The target is a DUF1653 domain-containing protein from Saccharospirillum, and the sequence shown may be just one domain of it. The site spans several strands, adjoining loops and part of a helix, mixing hydrophobic and charged side chains.

Target sequence: MGVSVAVVKPGIYQHFKGPTYRVIGLSRHSETEAPLVVYQCLYGDFDLWVRPLESFESQAEWEGEIVERFKWIQPLSEADWLALGKALASDSFSDSSNSEV

The binder is an antibody Fv, and its starting sequences are: VH: DVQLQESGPSLVKPSQTLSLTCSVTGDSITSDFWSWIRKFPGNRLEYMGYVLHRGRAVYNPSLKSRISITRDTSKNQYYLDLNSVTTEDTATYYCANYALRYWGQGTLVTVSA VL: DIVLTQSPATLSVTPGNSVSLSCRASQSVSILLHWYQQKSHESPRLLIKANNELHSGIPSRFSGSGSGTDFTLSINSVETEDFGMYFCQQTSILGITFGGGTKLEIK

A model of the two together, with the target as the first chain:
């Protein structure tokens, strides 16, 4: 019997237009229980975002082909997890990946 | 099908502001992040900065006091302003998307008295 | 600032042989290391993103490896079209920088 884990594999993901993200895991909205993917932009202020699971797993049309919107690239080492966690800006919000990803 | 083209002066005097325009066709500038890169004599590349979806810019710390990257979505253009130039700013300047897949042809800017 | 040191500065090779180009970072950049090729009179082109992901349209003879501070671009069986400059680039939280480049030339 295994321990229940997030549906979404943690690690580095790449959006089909090139930007990369650290996906921390799957969470639930406290009021609606909707599943939300928690991820950190690896650009700009390196801030933390959430995206509905269905949207995160969706496909996109890019240059005439259907591609994954976010593609898993590789895991992160424990040291990389710590370093990127320390990089999170306190409470700042930016216009990095939110409106067009 | 995305194309980028740099334009601006080829000669700038020391202490002035170097101003360049990148015209983007084949995609909306609100659909990607957009970069400025320069190549010095001797083939060294320097990443100068980029502008995000909504117009916020991120700059190379070595240039932060002198650089501004802005855009005009109605013209589908984005811009580089580099203040207080010296002869060490002589370089070929490129615009490119964030992933550095699409590049302009480059424009040589000489800083000379 | 993160410094990327590429070695050797120049690498002479006979077509058909394989080569490895080194990029070393002064601090860890995780896997946020990318490789570009620039031929004479052309703009740079992306070869490999995020350490080891081959860009669309790039021949499979190119590959990337490494992590943290030590990265390698490998070209298996160099072809005449491969001569030119090669640059590494990092996009970690400590800024965005390029390496000084390696010139790949015919022996």
């Amino acid at each position: 019997m295994g321990v229940s884990v997030a549906v979404v594999k943690p690690g580095i993901y790449q959006h089909f237009k090139g930007p990369t993200y650290r996906v921390i895991g799957l969470s639930r909205h406290s009021e609606t229980e909707a599943p939300l993917v928690v991820y950190q932009c690896l650009y700009g202020d390196f801030d933390l975002w959430v995206r509905p699971l269905e949207s995160f797993e969706s496909q996109a049309e890019w240059e005439g082909e259907i591609v994954e919107r976010f593609k898993w690239i590789q895991p992160l080492s424990e040291a990389d997890w710590l370093a990127l966690g320390k990089a999170l800006a306190s409470d700042s919000f930016s216009d990095s990946s939110n409106s067009e990803v | 099908d995305v194309q980028l083209q740099e334009s601006g002066p080829s000669l700038v005097k020391p202490s002035q502001t170097l101003s360049l325009t990148c015209s983007v066709t084949g995609d909306s500038i609100t659909s990607d992040f957009w970069s400025w890169i320069r190549k010095f004599p001797g083939n060294r590349l320097e990443y100068m900065g980029y502008v995000l979806h909504r117009g916020r810019a991120v700059y190379n710390p070595s240039l932060k006091s002198r650089i501004s990257i802005t855009r005009d979505t109605s013209k589908n253009q984005y811009y580089l302003d580099l203040n207080s130039v010296t002869t060490e700013d002589t370089a070929t300047y490129y615009c490119a998307n964030y992933a550095l897949r699409y590049w302009g042809q480059g424009t040589l800017v000489t800083v000379s008295a | 600032d993160i410094v990327l040191t590429q070695s050797p500065a120049t690498l002479s090779v006979t077509p058909g042989n394989s080569v490895s180009l080194s990029c070393r970072a002064s601090q860890s950049v995780s896997i946020l290391l990318h490789w570009y090729q620039q031929k004479s009179h052309e703009s740079p082109r992306l070869l490999i993103k995020a350490n080891n992901e081959l860009h669309s349209g790039i021949p499979s003879r190119f590959s990337g490896s490494g992590s943290g501070t030590d990265f390698t671009l490998s070209i298996n069986s160099v072809e005449t079209e491969d001569f030119g400059m090669y640059f590494c680039q990092q996009t970690s939280i400590l800024g965005i920088t390029f390496g000084g480049g390696t010139k790949l030339e015919i022996k």

Numbering is sequential along each chain. Binder residues are marked VH or VL, and unmarked residues belong to the target. All structures and outcomes are computed, not measured. Each trial is compared with the working design, the best obtained up to that point.

## Trial 1: VL I93A

Consider VL I93A, which is predicted to leave binding about the same. In CDR-L3, VL Ile93 rests against Phe46 and Ala87, whereas alanine reaches only Phe46. Elsewhere, the salt bridge from VL Glu53 to Lys71 disappears, while VH Arg54 gains Asn98 and VL Ile31 gains Leu76, perhaps in compensation. The change is not kept.

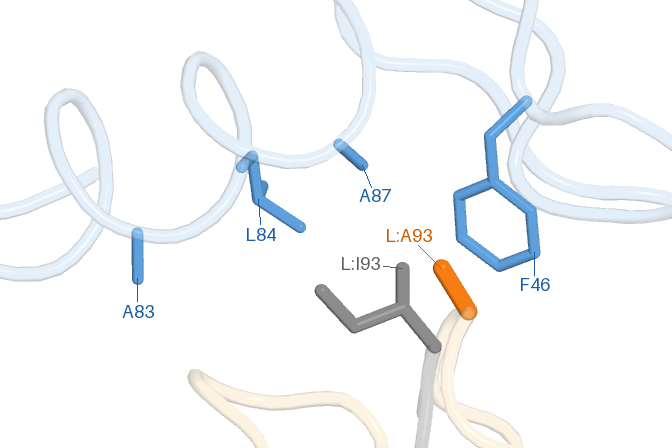
VL I93A near Phe46, Leu84 and Ala87, with the old side chain gray, the new one orange and target residues blue. Throughout, dashed lines are the polar contacts of just the one model drawn; the discussion ignores those that don't recur across predictions.

## Trial 2: VH T30A and R56Y

With VH T30A and R56Y, the binder is expected to be far looser than the working design. VH Thr30 has no consistent contact, but VH Arg56, in CDR-H2, forms a salt bridge with Asp45 that neutral tyrosine cannot reproduce. The variant cannot be placed reliably, so that explanation remains tentative.

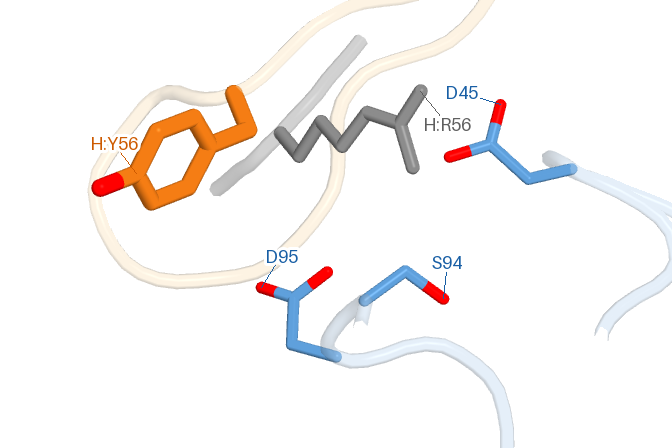
VH R56Y overlaid on the earlier pose, near Asp45, Ser94 and Asp95.

## Trial 3: VH T30N and V58D

The predicted outcome of VH T30N and V58D is a large loss of engagement, again without a dependable pose. VH Val58 only grazes Gly44, and aspartate there might bring an unwelcome charge toward Asp45. However, this trial and the last both replace VH Thr30, which could matter to CDR-H1 shape.

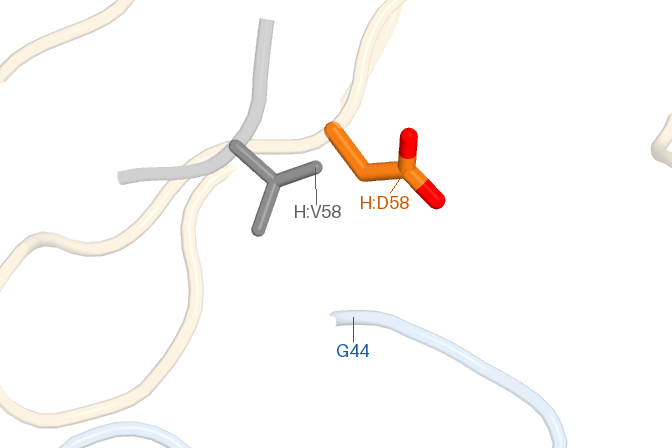
VH V58D beside Gly44.

## Trial 4: VL V29G

VL V29G is predicted to strengthen binding. Neither valine nor glycine holds a steady contact from this CDR-L1 position, so direct contacts do not explain the gain. The pose shifts, and removing a branched side chain may let the loop settle differently. This variant becomes the working design.

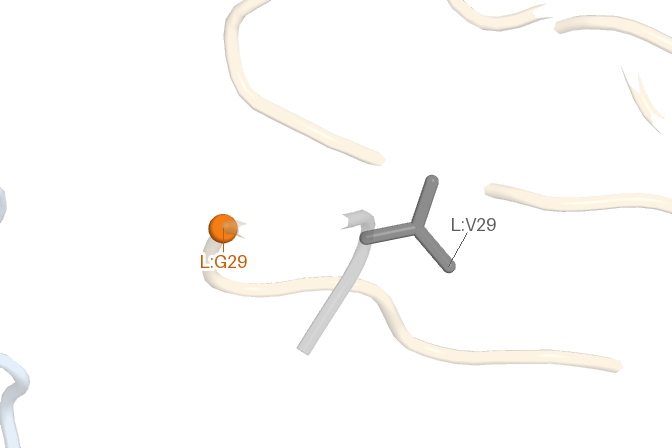
VL V29G, with the old binder overlaid on the new pose and no target residue close enough to draw.

## Trial 5: VL S30E

Consider VL S30E, which tends to worsen predicted binding. In CDR-L1, VL Ser30 hydrogen-bonds to Asp80. Glutamate gains a salt bridge with Arg22 but presses its negative charge against Asp80. Repulsion and the lost hydrogen bond probably outweigh the new pairing, and serine stays.

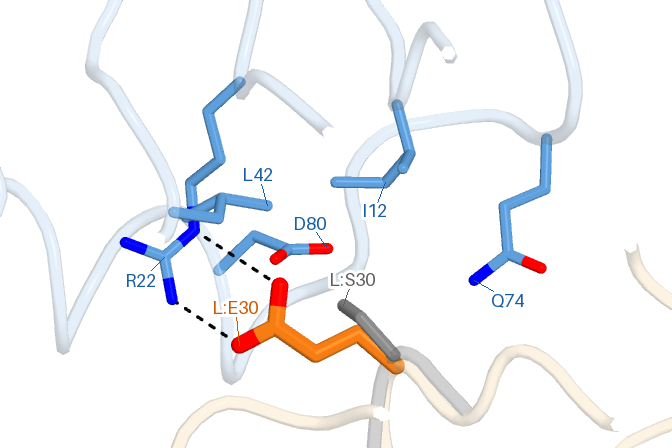
VL S30E near Arg22 and Asp80.

## Trial 6: VL S56R and L94Y

With VL S56R and L94Y, the modelled binder is tighter than the working design. In CDR-L2, VL Ser56 merely brushes Glu65, while arginine forms a salt bridge with it and hydrogen-bonds to the Glu63 backbone. In CDR-L3, VL Leu94 has no regular partner, while tyrosine hydrogen-bonds to Asp80. Both supply donors to acidic regions, so either may contribute. Both are carried forward.

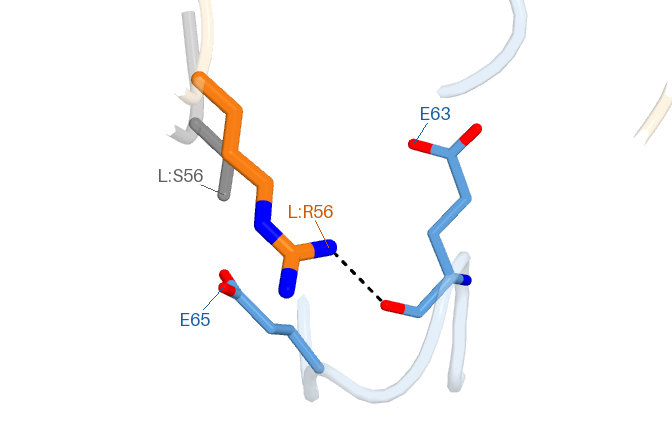
VL S56R beside Glu63 and Glu65.

## Trial 7: VH F33H, H53P and R56K, with VL R56S

For VH F33H, H53P and R56K with VL R56S, the computed outcome is a loss of engagement. VH His33 keeps phenylalanine's packing on Pro19 and Tyr43 but loses Asn98 and Ser99. VH Pro53 gives up histidine's hold on Ser97 through Ser99, and VL Ser56 surrenders the bonds to Glu63 and Glu65. VH Lys56 preserves the Asp45 salt bridge, making the other changes likelier causes.

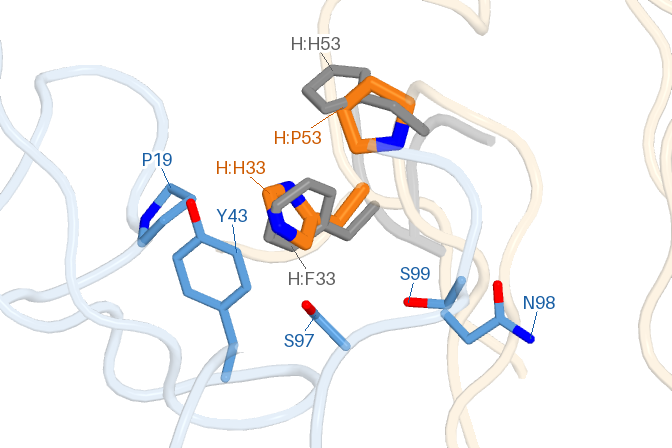
VH F33H and H53P near Pro19, Tyr43 and Ser97 through Ser99.

## Trial 8: VH H53D, A99F and Y102L, with VL L32S

VH H53D, A99F and Y102L with VL L32S are predicted to weaken binding greatly. No trustworthy pose emerges, leaving only the old contacts as clues. VH Leu102 cannot make tyrosine's hydrogen bond to Glu63, and VL Ser32 lacks leucine's bulk against Ile12 and Ile73. VH Phe99 might crowd Lys17 and Gly18, while VH Asp53 puts charge where histidine packs against Ser97 through Ser99.

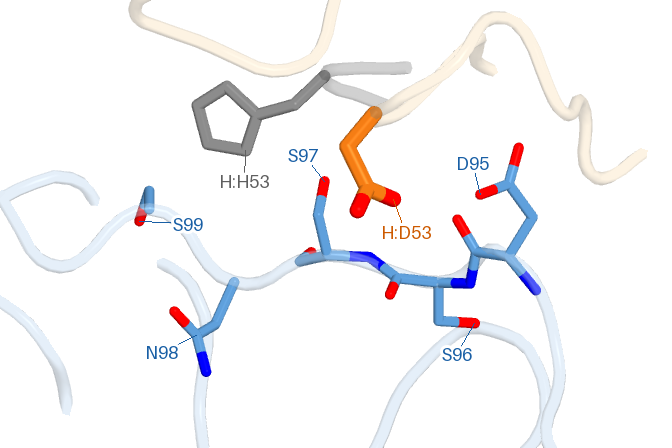
VH H53D overlaid on the earlier pose, beside Asp95 through Ser99.

## Trial 9: VH F33Y

Consider VH F33Y, which is expected to make little difference to binding. At this CDR-H1 position, tyrosine retains the packing on Pro19 and Tyr43 and adds a hydrogen bond to Tyr43, but loses Asn98 and Ser99. The exchange appears even, and phenylalanine stays.

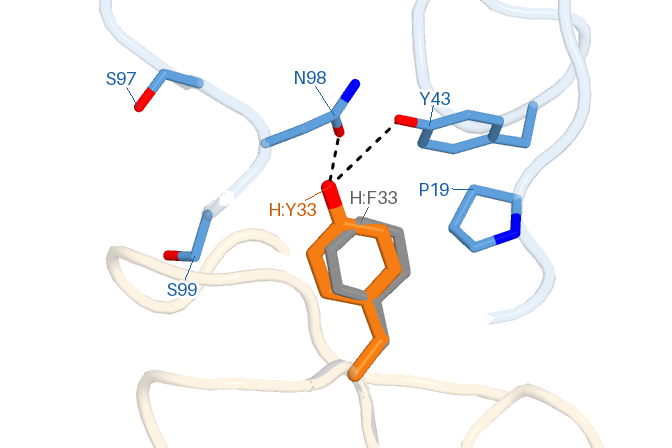
VH F33Y near Pro19, Tyr43, Asn98 and Ser99.

## Trial 10: VL G29A

With VL G29A, predicted binding is on par with the working design. Glycine lies at the fringe of Ser77 and Asp80, and alanine skims only Asp80, while VL Ile93 loses its contact with Leu42. Small size may therefore matter more here than glycine's special flexibility. Glycine is retained.

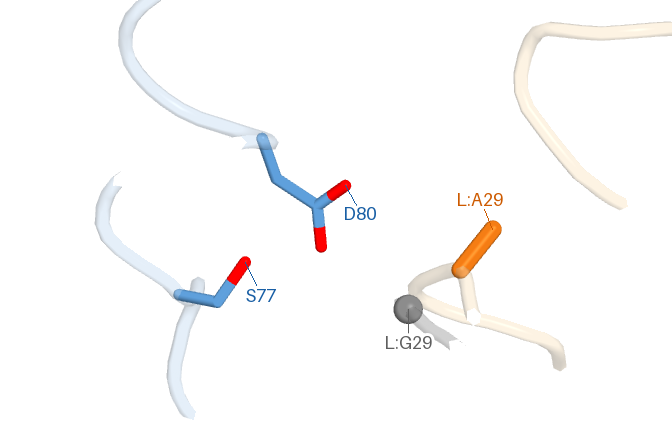
VL G29A beside Ser77 and Asp80.

## Trial 11: VH R56D and Y102H, with VL I93K and Y94K

The modelled outcome of VH R56D and Y102H with VL I93K and Y94K is poorer engagement. VH Asp56 loses the Asp45 salt bridge, although VH His102 still hydrogen-bonds to Glu63. VL Lys93 keeps only Phe46 from isoleucine's contacts with Leu42, Phe46, Asp80 and Leu84. VL Lys94 drops the hydrogen bond to Asp80 despite its complementary charge, and VL Ser30 also loses backbone bonding. No single cause can be separated.

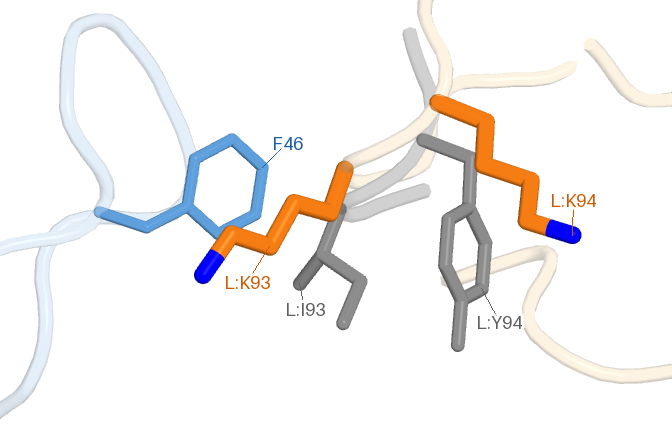
VL I93K and Y94K near Phe46, with the old binder overlaid on the new pose.

## Trial 12: VH F33L, Y50F, L52I and R56S

VH F33L, Y50F, L52I and R56S are predicted to weaken binding sharply. VH Leu33 retains only Pro19. VH Phe50 touches Tyr43 but lacks the hydroxyl that bonds to the Gly44 backbone. VH Ile52 loses leucine's contacts with Tyr43 and Ser96, and VH Ser56 releases Asp45. The pose shifts, plausibly because the grip on the loop from Tyr43 to Asp45 loosens at several points together.

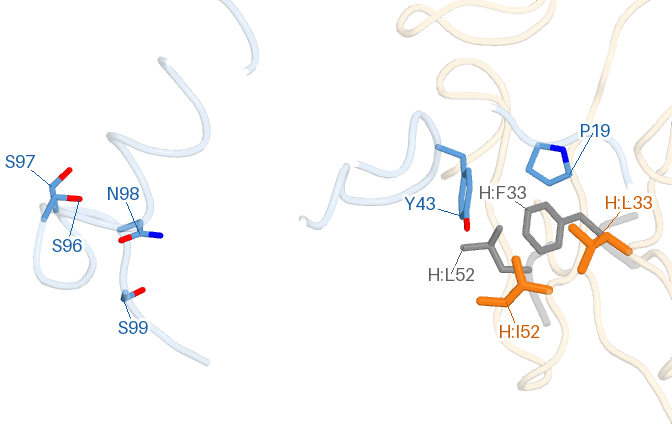
VH F33L and L52I near Pro19, Tyr43 and Ser96.

## Trial 13: VL L32T

Consider VL L32T, which leaves computed binding essentially unchanged. In CDR-L1, leucine packs against Ile12 and Ile73, whereas the shorter threonine only skims them and Gln74. Either that packing contributes little, or new contacts from VH Phe33 and VH His53 to Val101 offset it. Leucine stays.

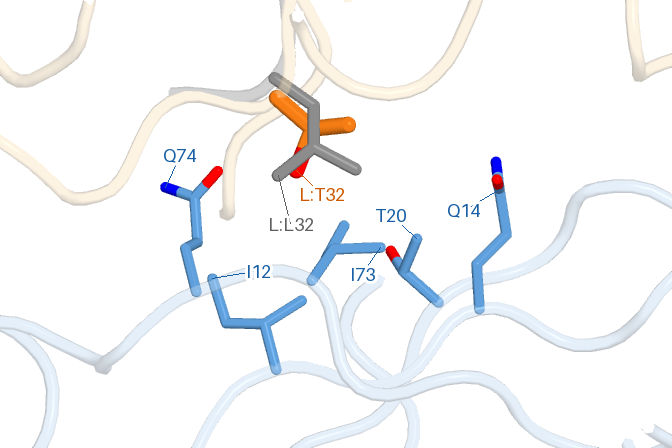
VL L32T near Ile12, Ile73 and Gln74.

## Trial 14: VH F33I, Y50R, R56Y and Y102S

With VH F33I, Y50R, R56Y and Y102S, the binder is predicted to be much looser. VH Ile33 keeps Pro19 and Tyr43, and VH Arg50 bonds to the backbone of Tyr43 instead of Gly44. VH Tyr56 reduces the Asp45 salt bridge to a hydrogen bond and packing, and VH Ser102 no longer reaches Glu63. VL Ile93 also leaves Leu42 and Phe46. The substitute contacts apparently fail to cover these losses.

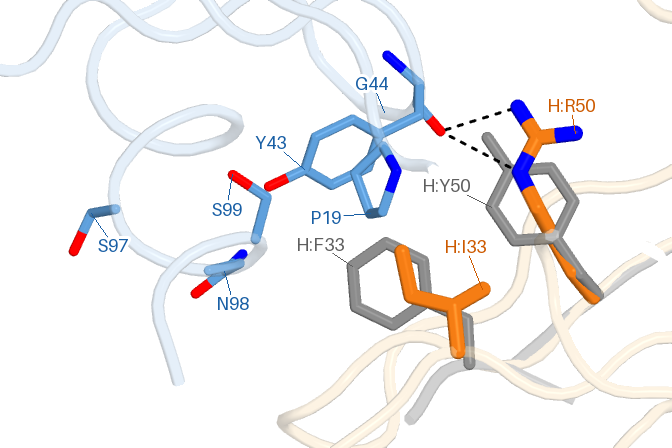
VH F33I and Y50R near Pro19, Tyr43 and Gly44.

## Trial 15: VH F33L and L52M, with VL E53Q and H55N

The predicted outcome of VH F33L and L52M with VL E53Q and H55N is improved engagement. VH Leu33 narrows its contacts to Tyr43, while VH Met52 keeps Tyr43 and exchanges Ser96 for Gly44. VL Gln53 gives up the Lys71 salt bridge, and VL position 55 has no steady partner before or after. Flexible methionine may fit the loop better, but the contacts do not clearly explain the gain. All four changes enter the working design.

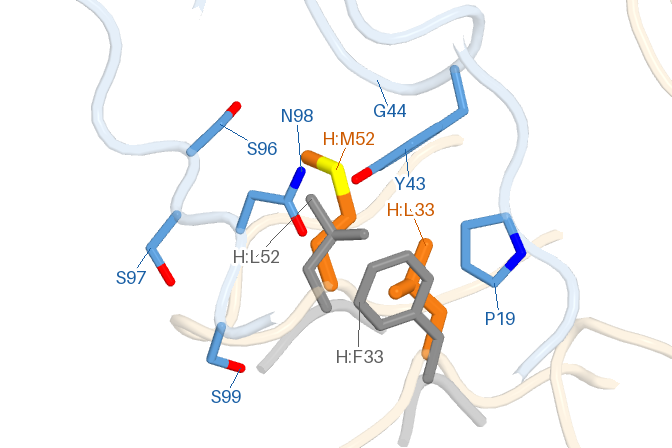
VH F33L and L52M near Tyr43, Gly44 and Ser96.

## Trial 16: VL G29E

VL G29E is expected to weaken binding. Glutamate gains packing against Ala79, but neighbouring VL Ser30 loses Leu76 and its backbone-mediated hydrogen bonds with Ser77 and Asp80. A larger, acidic side chain near Asp80 probably displaces the loop, consistent with glycine and alanine faring best here. Glycine stays.

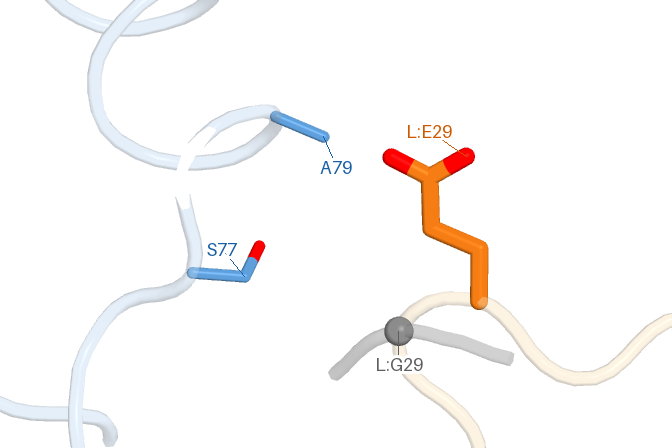
VL G29E beside Ser77 and Ala79.

## Trial 17: VH D27L, M52V and R54Y, with VL S30H

Consider VH D27L, M52V and R54Y with VL S30H, which greatly worsen modelled binding. VH Leu27 loses aspartate's salt bridge with Lys17, VH Val52 keeps Tyr43 but not Gly44, and VH position 54 remains peripheral. VL His30 still hydrogen-bonds to Asp80 and gains Ile12 and Leu84, but loses serine's backbone bonding, while VL Ile31 releases Gln74. The lost polar contacts may collectively outweigh the added packing.

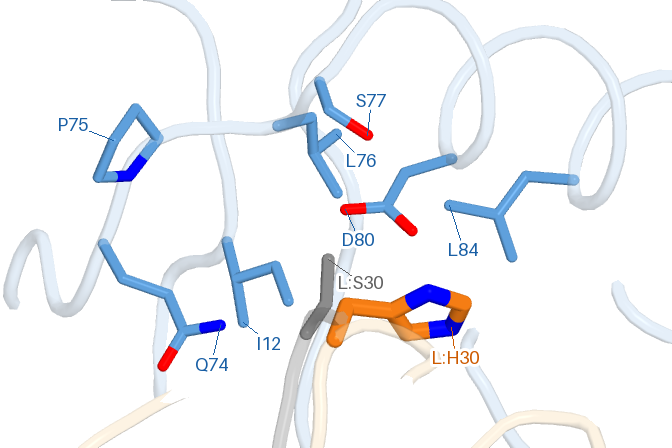
VL S30H near Ile12, Gln74, Ser77, Asp80 and Leu84.

## Trial 18: VH S31A and R54S

With VH S31A and R54S, predicted binding is level with the working design. VH position 31 bonds to Lys17 through its backbone, which alanine preserves. VH Arg54 only brushes Asp95, so serine seems to forfeit little. Neither change is kept.

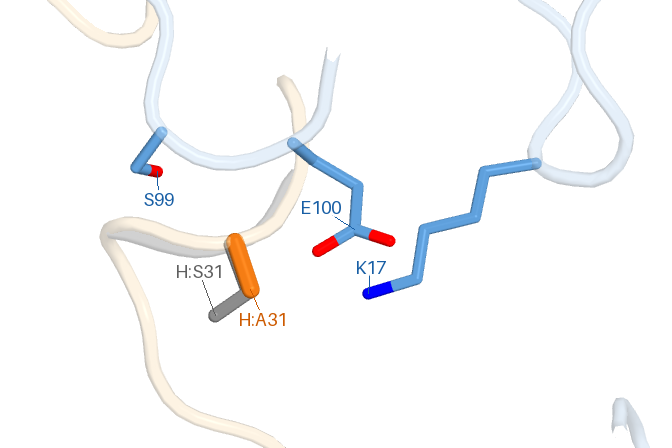
VH S31A near Lys17, Ser99 and Glu100.

## What the predictions favor

The best design comes from trial 15 and is predicted to bind far better than the start, with a confidently modelled interface. It carries VH F33L and L52M, and VL V29G, E53Q, H55N, S56R and L94Y.

Final sequences: VH: DVQLQESGPSLVKPSQTLSLTCSVTGDSITSDLWSWIRKFPGNRLEYMGYVMHRGRAVYNPSLKSRISITRDTSKNQYYLDLNSVTTEDTATYYCANYALRYWGQGTLVTVSA VL: DIVLTQSPATLSVTPGNSVSLSCRASQSGSILLHWYQQKSHESPRLLIKANNQLNRGIPSRFSGSGSGTDFTLSINSVETEDFGMYFCQQTSIYGITFGGGTKLEIK

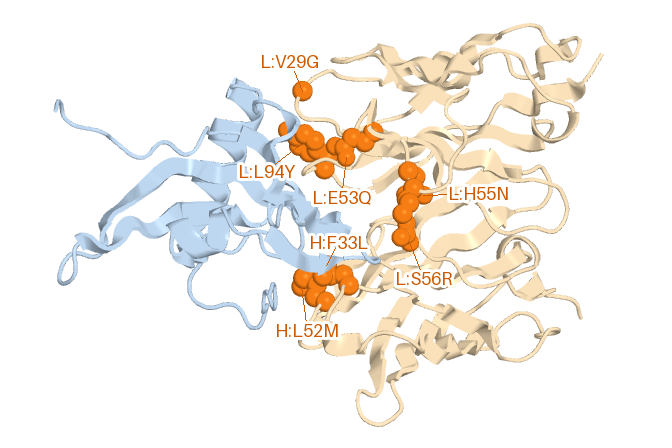
The final complex, with the target pale blue, the binder pale orange and side chains that differ from the start as orange spheres.

The predictions favor positive charges and hydrogen-bond donors facing the target's acidic residues. VH Arg56 pairs with Asp45, while VH Arg101, VH Tyr102 and VL Arg56 converge on Glu63. Asp80 accepts hydrogen bonds from VL Ser30 and VL Tyr94, with glycine or alanine preferred at VL position 29. The basic Lys17 is met by VH Asp27.

Packing centres on Tyr43, covered by VH Leu33 and VH Met52, with VH Tyr50 bonding to the adjacent Gly44 backbone. VL Ile93 covers Leu42, Phe46 and Leu84, although alanine is tolerated there in the starting design. VL position 32 and VH positions 31 and 54 also accept smaller side chains, and the Lys71 salt bridge appears dispensable.

The clearest thing to avoid is glutamate at VL position 29 or 30, close to Asp80. The predictions also disfavor every variant that removes the positive charge facing Asp45 or replaces VH Tyr50 or VH Tyr102, though those changes never occur alone and their individual costs remain uncertain.